Substitutions in a minibinder against a RelE/ParE family toxin

The starting design is a 69-residue minibinder with an extended opening loop and three helices, modelled against a type II toxin-antitoxin system RelE/ParE family toxin from an unclassified Bifidobacterium. All structures and outcomes here come from computation, not measurement, and may be mistaken.

Target sequence: MIDELAKHIKNDNIKIDNSIGYAMGNFQVEFYALPNGKEPMQKLLNSVDEKMARKLLDDIDMLRVYGNSLREPYSKRVSGGIFELRVRQSTNDVRALYFFMKGRRIIITNGFVKKQNKLPLVELSRAKRYRKDWSERKA

Starting binder sequence: MKKLELKEINEEYVQLFQKFHRFLKEQGISSEDIMKIMFKLFRIFKNGGPEEALKEFEKFLKKHKKKKQ

The binder's loop runs along the target strand spanning Val29 to Phe31. Its first helix lies by target Met24, Asn26 and Val65, and its second covers Asp58, Asp61, Met62 and Tyr66. Each variant is compared with the template, the best design so far, which at first is this one.

What does L61T do in the binder's third helix? The variant ranks worse. Leu61 has no steady contact with the target, yet with threonine there the complex cannot be placed reliably. Contacts do not explain this, though a polar, beta-branched residue may unsettle the binder's own fold.

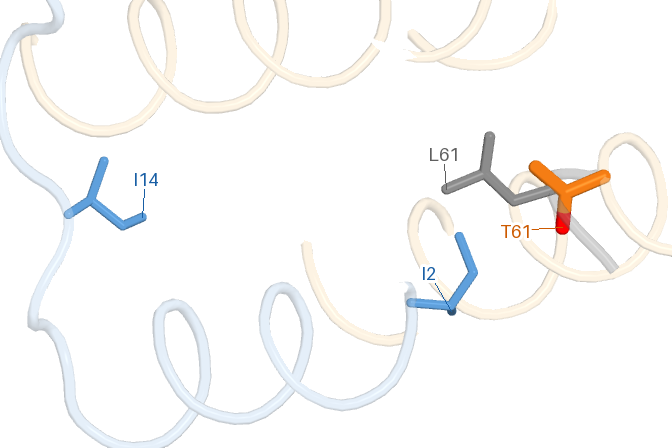
L61T near target Ile2 and Ile14, with the old side chain gray, the new one orange and target residues blue. Only one of the repeated predictions is pictured each time, with dashes for its possible hydrogen bonds; only those that persist from model to model count as bonds in the text.

How does M38N fare in the second helix? It ranks far better and becomes the template. Methionine rests against target Tyr66, whereas asparagine hydrogen-bonds to it. Binder Leu6, Val14 and Phe17 also gain contacts with target Leu57, Arg64 and Val65, respectively. A short amide suits a tyrosine hydroxyl and may let the whole binder settle closer.

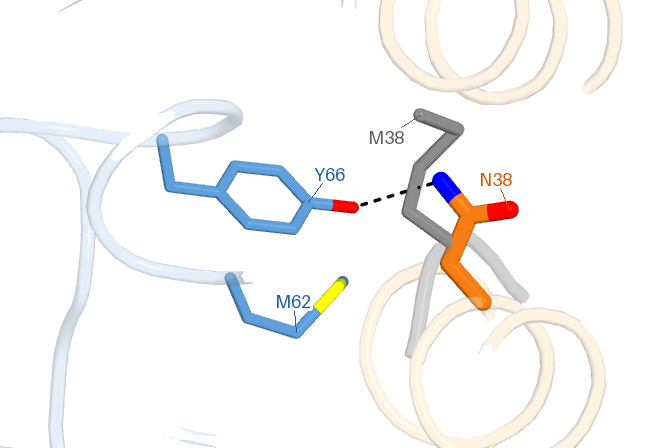
M38N with target Met62 and Tyr66.

What follows from K2A/L6M/F39L? The combination is computed to be highly unfavorable and is dropped. In the template, Lys2 pairs with target Glu50, Leu6 lies against Val29, Glu30, Phe31 and Leu57, and Phe39 nestles among Asp59, Met62, Tyr66, Leu70 and Tyr74. No dependable binding arrangement remains. Disturbing two hydrophobic anchors is a plausible cause, but the substitutions cannot be judged separately.

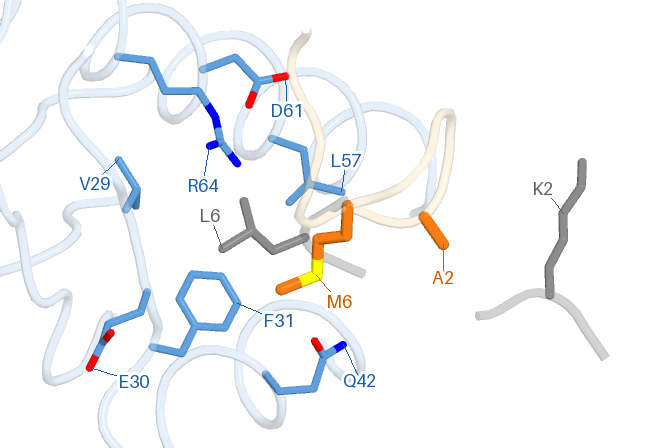
L6M and K2A laid onto the template's pose, with target residues including Val29, Phe31 and Leu57.

And Q18V, in the first helix? This variant is expected to be a stronger binder and takes over as the template. Glutamine touches target Val65 and hydrogen-bonds to the backbone there and at Gly25. Valine instead leans on target Met24, which binder His21 now also reaches. Nonpolar packing around this methionine seems to outweigh the lost hydrogen bonds.

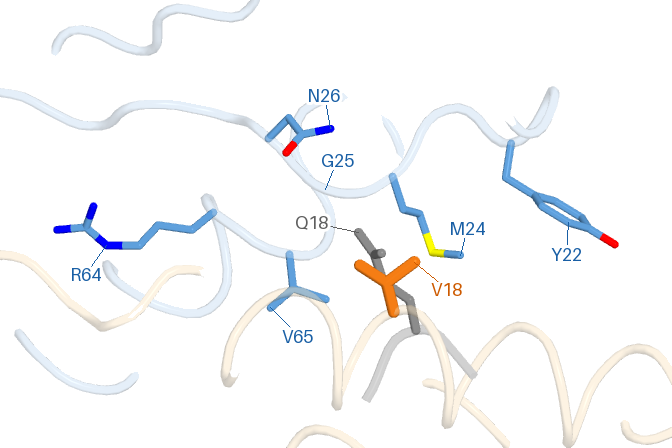
Q18V with target residues including Met24, Gly25 and Val65.

What is the effect of F42T in the second helix? The result ranks worse, so Phe42 stays. Its ring spans target Asp58, Asp61 and Met62, while threonine reaches only Asp58. Binder Tyr13 and Phe17 pick up contacts with the other two, but apparently cannot replace the broad aromatic surface.

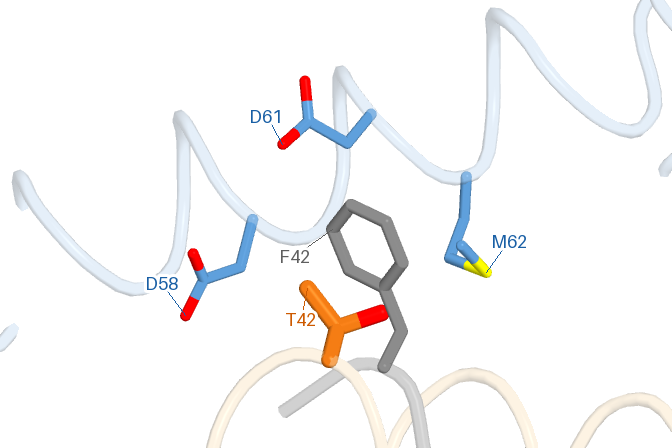
F42T with target Asp58, Asp61 and Met62.

How does R22Y/N47R/E58A compare? It ranks better, and all three substitutions enter the template. Binder Arg22 contacts target Ile20 and Tyr22. The new tyrosine lies against target Ile16, Ile20, Gly21 and Met24 and hydrogen-bonds to the backbone of Ile20 and Gly21. Binder position 47 makes no lasting contact either way, and Ala58 only grazes target Ile2. Elsewhere, binder Phe57 meets target Ile9, and Arg43 and Lys46 add contacts with Asp58. The tyrosine is the most visible change, but the credit belongs to the set.

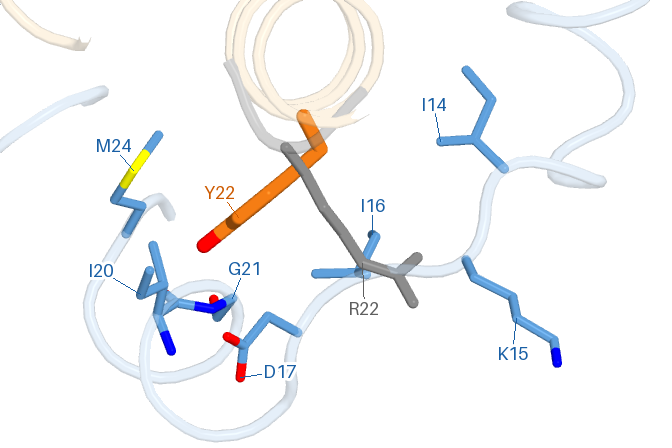
R22Y with target residues including Ile16, Ile20, Gly21 and Met24.

What happens with V14D/K36V/R43N? A much weaker binder is expected, and the template is retained. Val14 sits against target Arg64 and Val65, Lys36 brushes Tyr74, and Arg43 forms a salt bridge with Asp59 while lying along Asp58 and the like-charged Lys55. The variant finds no convincing placement. Putting a carboxylate at a nonpolar contact and removing a charge pair could each contribute.

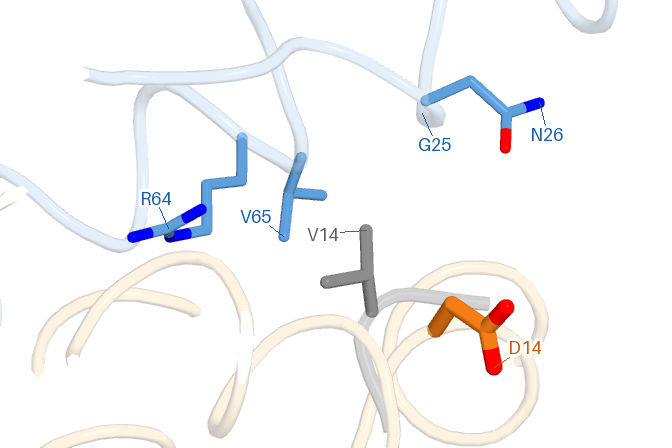
V14D laid onto the template's pose, with target Gly25, Asn26, Arg64 and Val65.

Does I37E, in the second helix, shift the ranking? It ranks about the same and is not adopted. Neither side chain engages the target steadily, which probably explains why a charge is tolerated. Binder Tyr22 loses its hydrogen bond to target Gly21 at no evident cost.

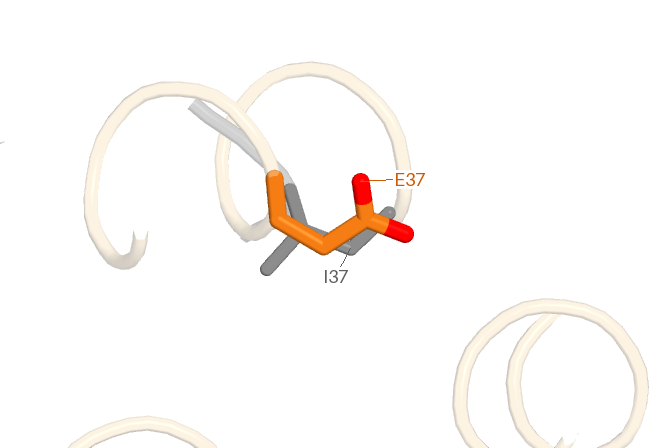
I37E, with no target residue close enough to be drawn.

What about F42L? This substitution is computed to be unfavorable and is set aside. Leucine touches target Asp58, Asp61 and Met62 just as phenylalanine does, but binder Glu11 loses hold of target Asn26, and the hydrogen bond to Gly21 disappears. Together with the threonine result, this suggests that the site needs the size or flatness of a ring to seat the binder.

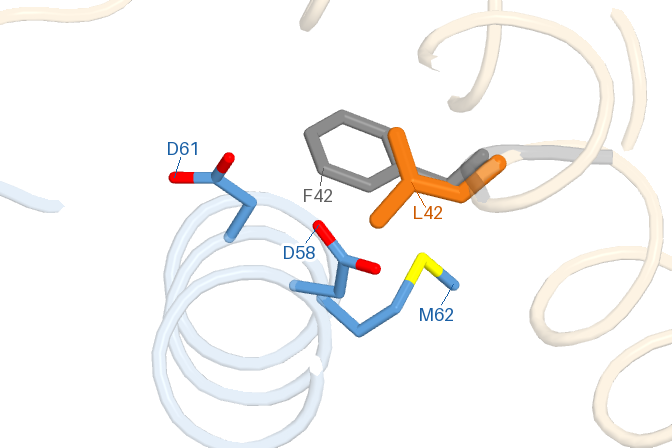
F42L with target Asp58, Asp61 and Met62.

How does Y22E turn out? The ranking hardly moves, and the template keeps tyrosine. Glutamate gives up the ring's packing and the backbone hydrogen bonds along the target's Ile16 to Met24 stretch, merely skimming Met24. Those contacts therefore appear dispensable, which cautions against crediting tyrosine alone for the gain from R22Y/N47R/E58A.

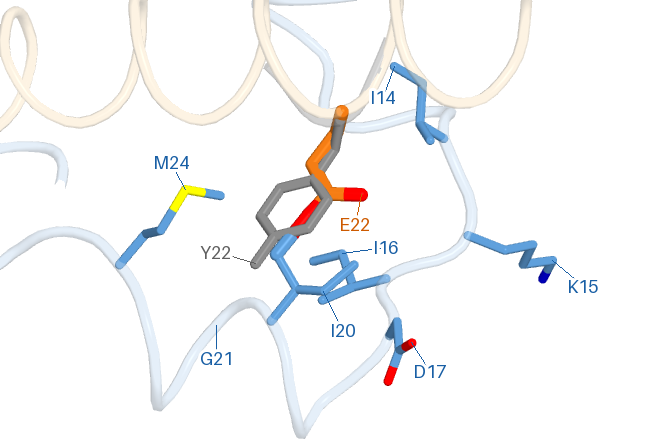
Y22E with target residues including Ile16, Ile20, Gly21 and Met24.

Where does K19R/E26S/A58L rank? It comes out level with the template and is not carried forward. Lys19 lies on target Ile9 and pairs with Asp12, whereas arginine contacts Ile14 and approaches the like-charged Lys10. Serine loses the faint contact of Glu26 with target Lys15, and Leu58 packs against target Leu5 where alanine grazed Ile2. Gains and losses may cancel, or each may be minor.

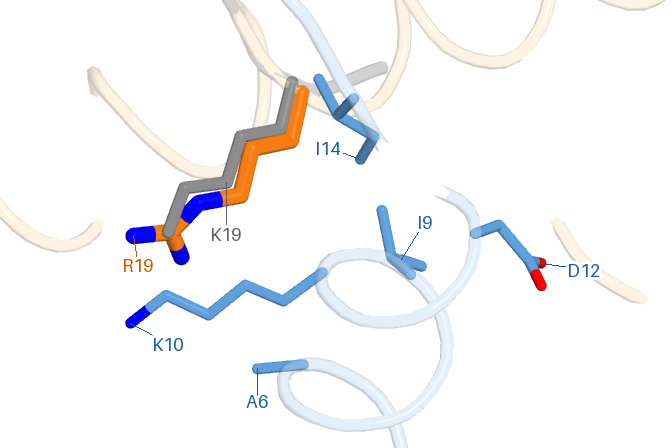
K19R with target residues including Ile9, Lys10, Asp12 and Ile14.

What comes of K19M/R43E/K46H? This variant ranks far worse and is discarded. In the template, Lys19 forms a salt bridge with target Asp12, Arg43 with Asp59, and Lys46 with Asp58 and Asp61. With all three replaced, no trustworthy complex emerges. Stripping positive charge and setting a glutamate beside the target's aspartates is a likely explanation, though no single substitution is isolated.

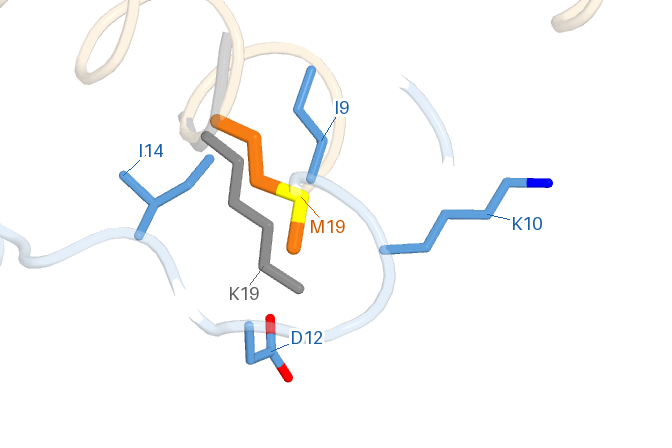
K19M laid onto the template's pose, with target Ile9, Lys10, Asp12 and Ile14.

How does F57I perform in the third helix? It is expected to be a weaker binder, so phenylalanine remains. The ring touches target Leu5 and Ile9, while isoleucine keeps only Leu5, and binder Asn38 stops packing against target Tyr66. The larger side chain seems better able to cover this hydrophobic face.

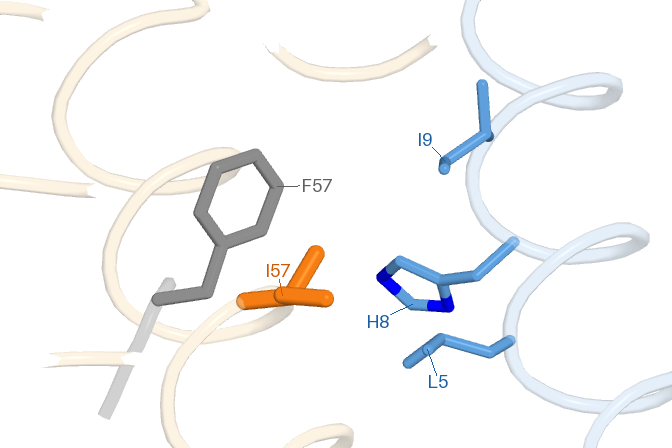
F57I with target Leu5, His8 and Ile9.

What does E8D do in the opening loop? Its computed effect is roughly neutral, and the template stands. Glutamate forms a salt bridge with target Arg64, which the shorter aspartate scarcely reaches. Binder Glu51 gains a salt bridge with target Lys10 and Val18 meets Ile16, while binder Tyr22 loosens. The pairing with Arg64 looks either minor or replaceable.

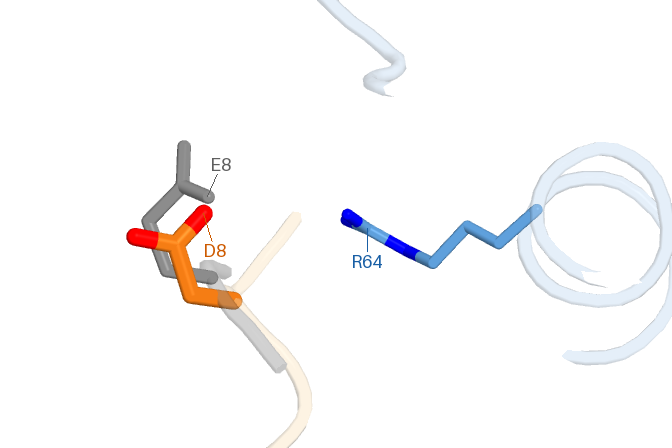
E8D with target Arg64.

And E5I/F23D/K36A? These together are computed to be strongly unfavorable and are not kept. Binder positions 5 and 36 make only glancing contacts before and after. Phe23 rests on target Ile14, whereas aspartate just brushes His8. The binder shifts, and its Glu8 and Glu11 lose their links to target Arg64 and Asn26. A charge beside a hydrophobic patch is the natural suspect, but it is not tested alone.

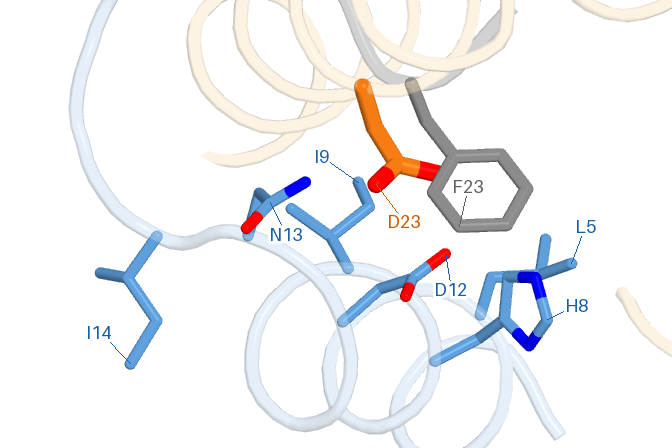
F23D with target residues including His8, Ile9 and Ile14.

What is the outcome of K2I, at the start of the binder? It ranks much the same, leaving the template unchanged. Neither residue holds a steady contact with the target in this template, so the earlier salt bridge from Lys2 to target Glu50 appears inessential.

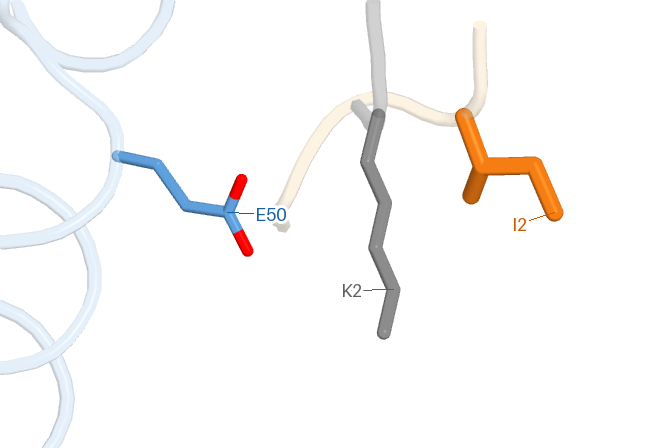
K2I with target Glu50.

The best design overall carries Q18V/R22Y/M38N/N47R/E58A. It ranks far better than the start, and its interface is predicted with confidence.

Final binder sequence: MKKLELKEINEEYVQLFVKFHYFLKEQGISSEDIMKINFKLFRIFKRGGPEEALKEFAKFLKKHKKKKQ

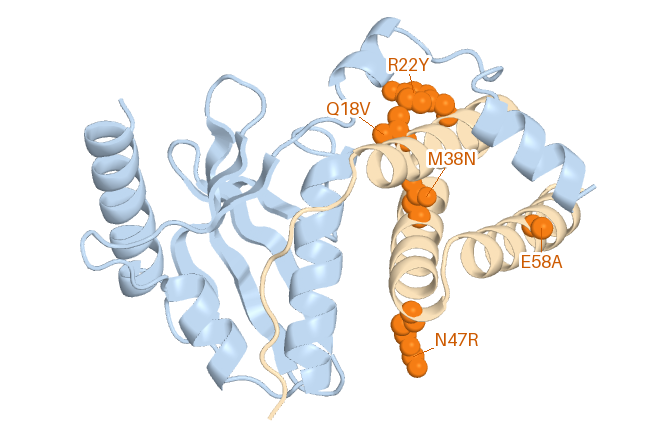
The whole final complex, with the target pale blue, the binder pale orange and side chains that differ from the start as orange spheres.

For this target, the predictions favor a short hydrogen-bonding side chain, asparagine, at binder position 38 facing target Tyr66, and a small nonpolar one at 18 against Met24. They prefer phenylalanine at 42, over target Asp58, Asp61 and Met62, and at 57, over Leu5 and Ile9. The smaller replacements tried at these two positions rank worse, as does threonine for binder Leu61, despite its lack of steady target contact.

On evidence from combined substitutions only, the predictions also favor keeping binder Leu6, Val14, Phe23 and Phe39 as hydrophobic contacts, and positive side chains at 43 and 46 opposite target Asp58, Asp59 and Asp61. Acidic residues at binder positions 14, 23 and 43 are best avoided, since each appears in a variant that ranks far worse. Positions 2, 8, 22 and 37 tolerate the single substitutions tried, even where a salt bridge or extensive packing is lost.